The starting design was a 91-residue minibinder set against the PA domain of the subtilisin-like protease SBT5.4 from Arabidopsis thaliana. Its N-terminal strand paired with a target strand, while two helices and a loop covered the neighboring surface. All structures and binding effects described here came from prediction, not from laboratory measurement.

Target sequence: ANGNVTDALLCKKGSLDPKKVKGKILVCLRGDNARVDKGMQAAAAGAAGMVLCNDKASGNEIISDAHVLPASQIDYKDGETLFSYL

Starting design: SNAVVMDEEQTLDVAGRSMGSKKKVKKLMKKLKKAYKKAKKKAKKKGKKLSTQWLINEALAKFGLPAMNTPKQSLADVMLAMLLYDLAAAD

Binder V4 and M6 made backbone hydrogen bonds to target V27 and I25. V14 and R17, in the binder's first helix, leaned on target Y85, and loop residue N69 bonded to target S64, D65 and S72. The fourth helix supplied packing through L75, V78, M82 and the binder's own Y85. Swaps always refer to binder residues, and each variant was compared with the parent, the best design up to that point.

The V14→L variant showed reduced predicted binding. Valine had touched target L82 and Y85, whereas leucine kept only Y85, and the binder's strand lost some packing. The longer side chain probably fitted less well against this target helix.

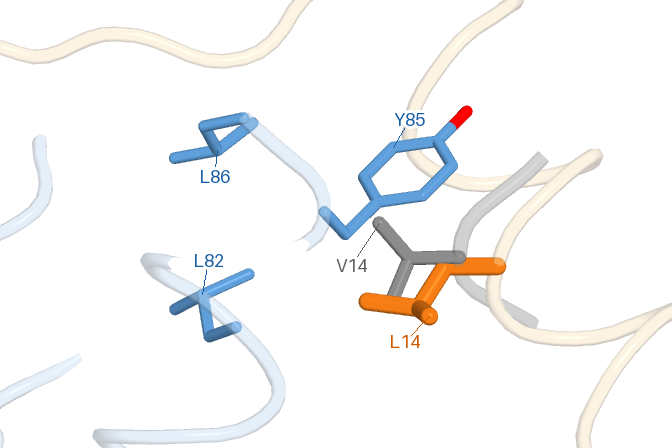
V14→L beside target L82, Y85 and L86, with the old side chain gray, the new one orange and target residues blue. The close-ups each come from a single predicted structure, whose polar contacts are dashed; the description keeps to bonds found in a majority of the models.

The binder bearing M6→R was predicted to engage the target about as tightly as the parent. Methionine had lain against target I25, V27 and L86; charged arginine only grazed L86 and lost the backbone bond. The pose shifted, and new contacts from binder N2 may have compensated.

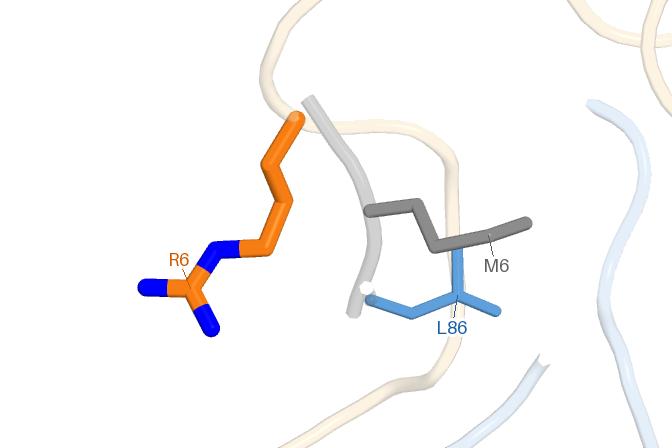
M6→R near target L86, with the old binder overlaid on the new pose.

The N2→I, V4→Y variant was expected to bind more weakly than the parent. Position 2 stayed peripheral, and tyrosine kept valine's contacts with target L9, V27 and F83 while adding L86. These local contacts did not explain the loss, although binder N69 gave up bonds to target S64 and D65.

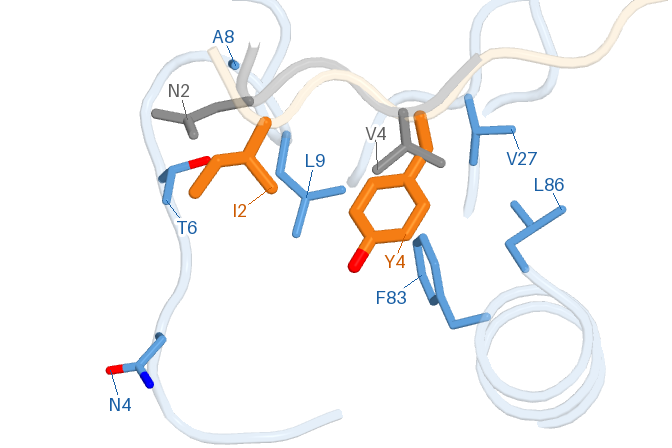
N2→I and V4→Y with target A8, L9, V27, F83 and L86.

Together, R17→M and N69→V were predicted to leave the binder far less able to bind. No reliable pose emerged. Arginine had rested on target Y85 and asparagine had occupied a polar site, so either hydrophobic replacement could have been responsible.

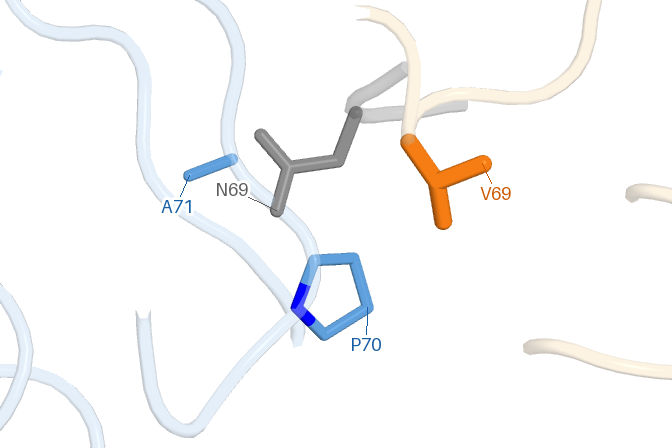
N69→V near target P70 and A71, with the old binder overlaid on the new pose.

The computed outcome for V14→F with Q73→P was a large loss. Phenylalanine reached target T81 as well as L82 and Y85, but the binder's strand shed contacts, as it had with leucine at 14. Proline removed the loop glutamine's hydrogen bond to target S72. Both crowding and the missing bond were plausible causes.

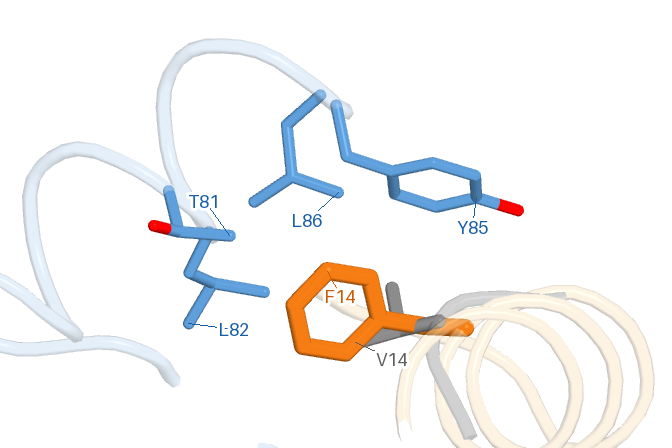
V14→F with target T81, L82, Y85 and L86.

The N2→T, V4→L variant showed essentially unchanged predicted binding. Threonine bonded to target K20, and leucine preserved the strand pairing while reaching target L86. These additions, accompanied by lost packing at binder N69 and L75, brought no clear advantage.

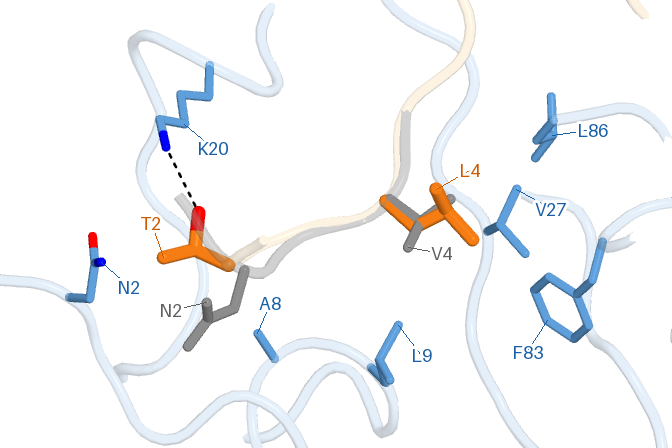
N2→T and V4→L with target L9, K20, V27, F83 and L86.

The R17→F, Y85→W variant showed greatly reduced binding in the model. Phenylalanine gave up arginine's contact with target Y85 and only brushed T81. Tryptophan, in the fourth helix, kept target P70 and added A48, but the binder's strand and loop lost contacts. One or both rings may have disturbed the overall fit.

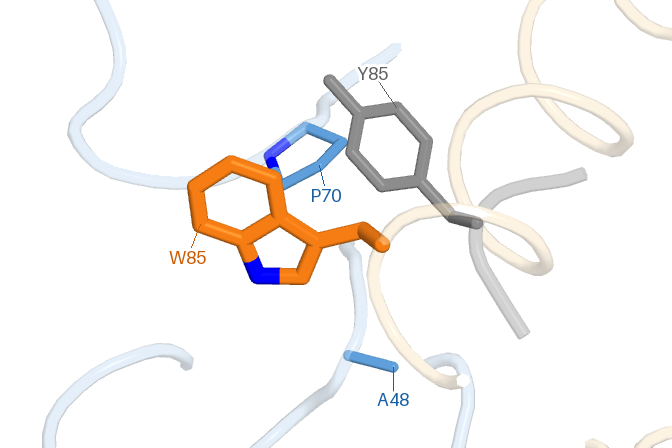
Y85→W with target A48 and P70.

The binder bearing V4→N and D86→Q was modelled as binding about as tightly as the parent. Asparagine kept the strand pairing and bonded to the backbone of target A8 and V27, but lost the hydrophobic contact with F83. Glutamine, in the fourth helix, settled against target I25, which aspartate had scarcely reached.

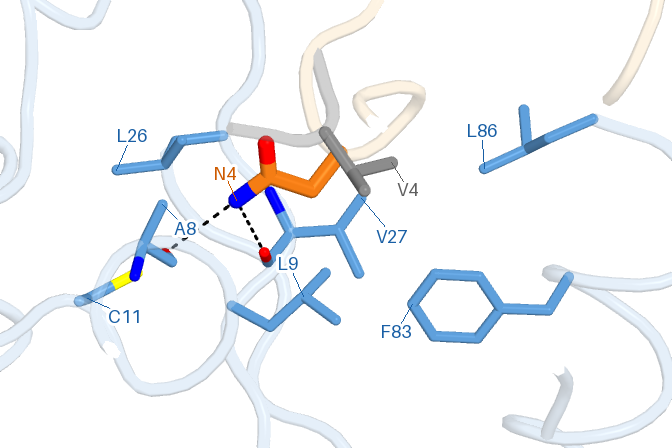
V4→N with target A8, L9, V27 and F83.

The N69→S, L75→D variant was expected to bind far more weakly. Serine lost the hydrogen bonds asparagine had made. Leucine had covered target D78, T81 and L82, whereas aspartate placed a negative charge beside D78, a likely source of repulsion.

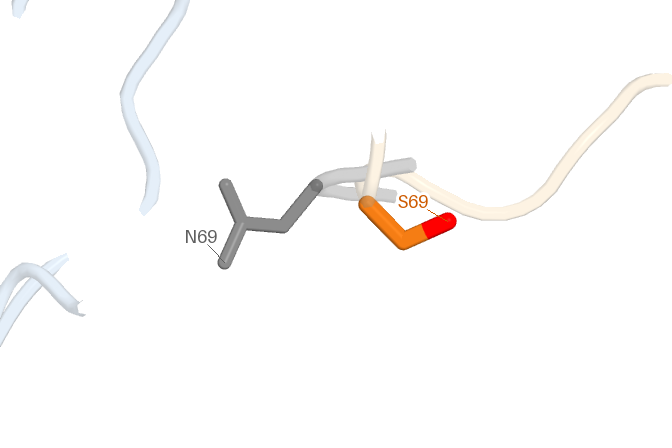
N69→S, with the old binder overlaid on the new pose and no target residue near enough to draw.

The pair N2→E and N69→S was predicted to leave the binder about as able to bind as before. Glutamate bonded to target T6, and serine to the backbone of target A71. Because serine was tolerated here, L75→D became the likelier cause of the preceding loss.

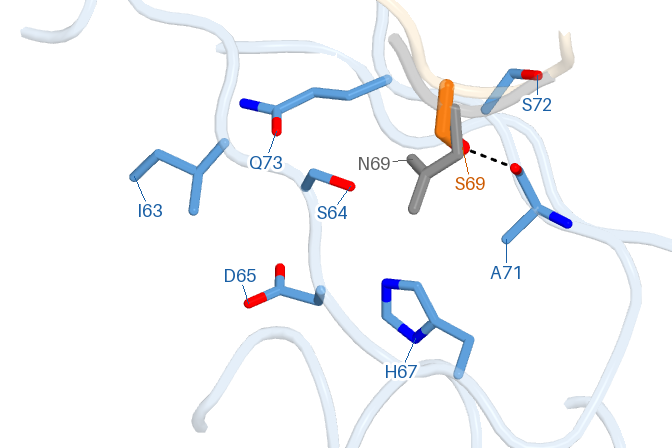
N69→S with target S64, D65, A71 and S72.

The computed outcome for D86→Q alone was a gain. Glutamine again rested on target I25, and binder Q53 and M68 picked up contacts with target P70 and A71, respectively. A longer, neutral side chain probably suited this nonpolar spot better than a carboxylate. The comparison also suggested that V4→N had earlier cancelled the benefit. This variant became the parent.

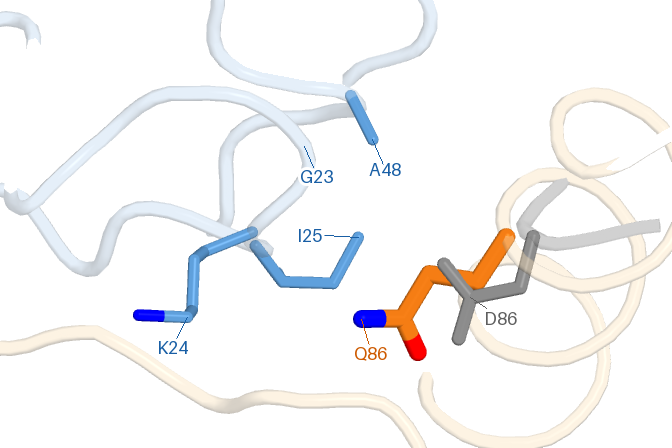
D86→Q with target G23, K24, I25 and A48.

The N2→Y, Q53→K variant showed little change in predicted binding. Tyrosine remained at the fringe of the interface. Lysine, in the third helix, lost glutamine's packing on target P70 and its bond to the A71 backbone, suggesting that those contacts were dispensable.

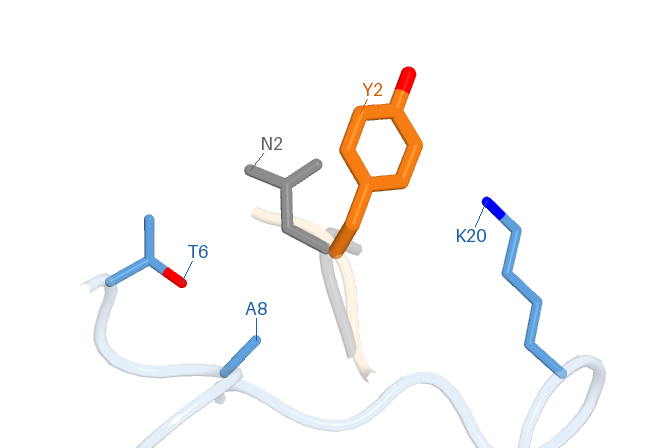
N2→Y with target T6, A8 and K20.

The N69→T, Q86→I variant showed roughly unchanged binding in the model. Isoleucine maintained the contact with target I25, consistent with that spot accepting uncharged side chains. Threonine made no lasting contact, but new hydrogen bonds from binder M68 and K72 may have stood in for asparagine's.

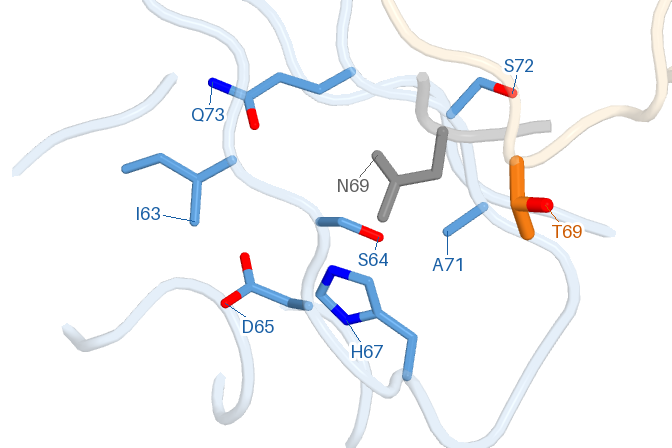
N69→T with target S64, D65, S72 and Q73.

The binder bearing V4→M and S18→L was predicted to hold the target about as tightly as the parent. Methionine traded target L9 for L86 while retaining V27 and F83. Leucine, in the first helix, came to rest on target Y85, yet the pair brought no net benefit.

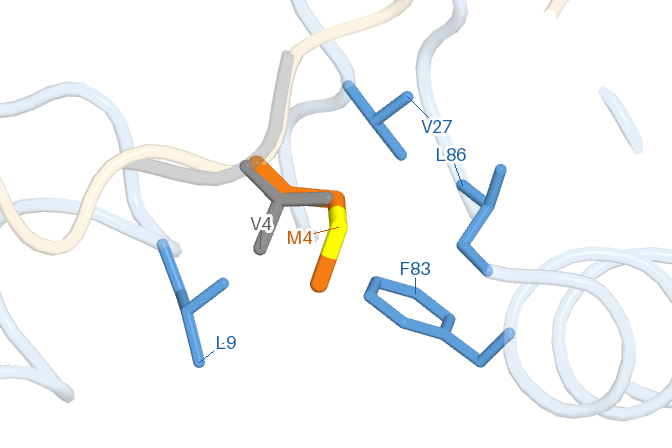
V4→M with target L9, V27, F83 and L86.

The Q53→T, M68→V variant was expected to bind slightly more tightly. Both old side chains had contacted target P70 and A71; threonine had no steady partner, and valine, in the loop, only skimmed A71 and S72. The contacts did not explain this small gain. Both swaps were carried forward.

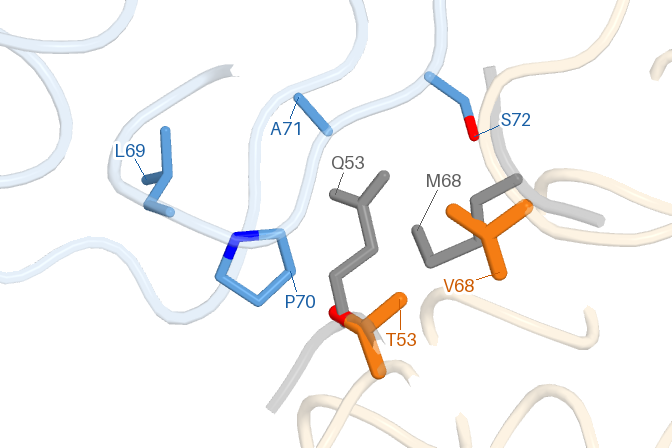
Q53→T and M68→V with target L69, P70, A71 and S72.

Combining V4→M with Y85→A was predicted to leave the binder better able to bind. Methionine again lay against target V27, F83 and L86. Alanine still touched target P70, which binder I56 now reached too. Removing the ring may have allowed a closer fit, particularly as V4→M had brought no gain alongside S18→L, but neither swap was tested alone. This variant became the parent.

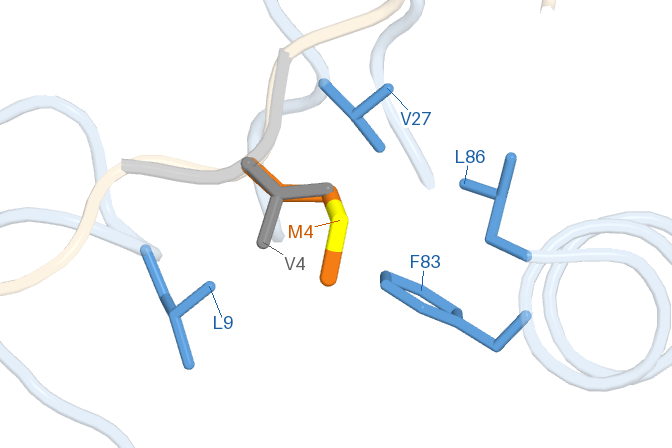
V4→M among target L9, V27, F83 and L86.

The computed outcome for V5→S with A89→M was a large loss. Serine abandoned valine's packing on target V21, K24 and L26, while methionine, in the fourth helix, touched target A47 in addition to A48. The pose moved, and binder M4 lost its backbone bond to target V27. A weakened strand anchor, added bulk at 89, or both could have been responsible.

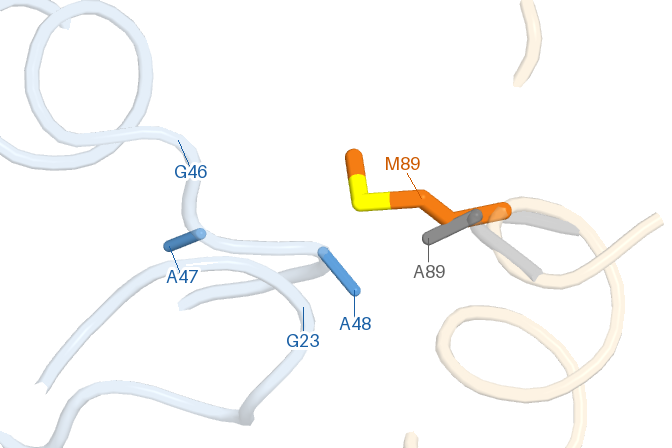
A89→M with target G23, G46, A47 and A48.

The V5→W, N69→I variant showed poorer predicted binding. Tryptophan retained target K24 and L26 but lost V21. Isoleucine kept the backbone bond to target S64 but not the bonds to D65, S72 and Q73. Either site might have accounted for the decline.

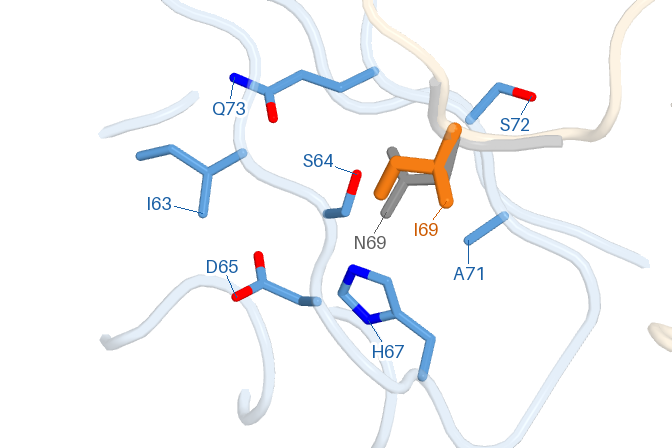
N69→I with target S64, D65, S72 and Q73.

The M6→F, V68→M variant showed about the same modelled binding as the parent. Phenylalanine kept the backbone bond to target I25 and lay against V27, L82 and L86, apparently a fair hydrophobic substitute. Methionine at 68 regained target P70. Neither swap was retained.

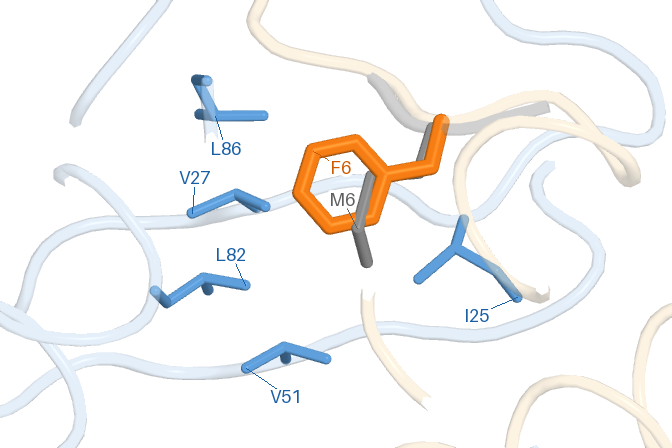
M6→F with target I25, V27, L82 and L86.

The best design overall carried V4→M, Q53→T, M68→V, Y85→A and D86→Q, and was predicted to bind far better than the start.

Final design: SNAMVMDEEQTLDVAGRSMGSKKKVKKLMKKLKKAYKKAKKKAKKKGKKLSTTWLINEALAKFGLPAVNTPKQSLADVMLAMLLAQLAAAD

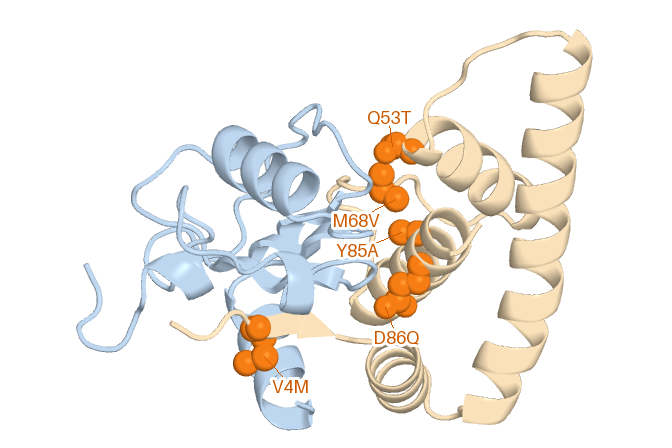
The final complex, with the target pale blue, the binder pale orange and side chains that differ from the start as orange spheres.

Against this target, the predictions favored a binder strand at positions 4 to 6 paired with target I25 and V27, with hydrophobic side chains such as methionine flanking valine at 5. They also favored retaining a compact V14 and R17 against target Y85, and nonpolar L75, V78 and M82 along the fourth helix. The clearest single preference was neutral glutamine over aspartate at binder 86, beside target I25. Small residues at binder 85 and 89 appeared to suit target P70 and A48, although that evidence came from paired swaps. In the binder's loop, N69 and Q73 supplied hydrogen bonds, with serine or threonine tolerable at 69 in some combinations.

The predictions disfavored enlarging binder 14 and, by inference, placing an acid at 75 beside target D78. Variants with hydrophobic residues at binder 17 or 69, aromatic bulk at 4, tryptophan at 85, or replacements for V5 also fared worse, though each carried a second swap that may have shared the blame.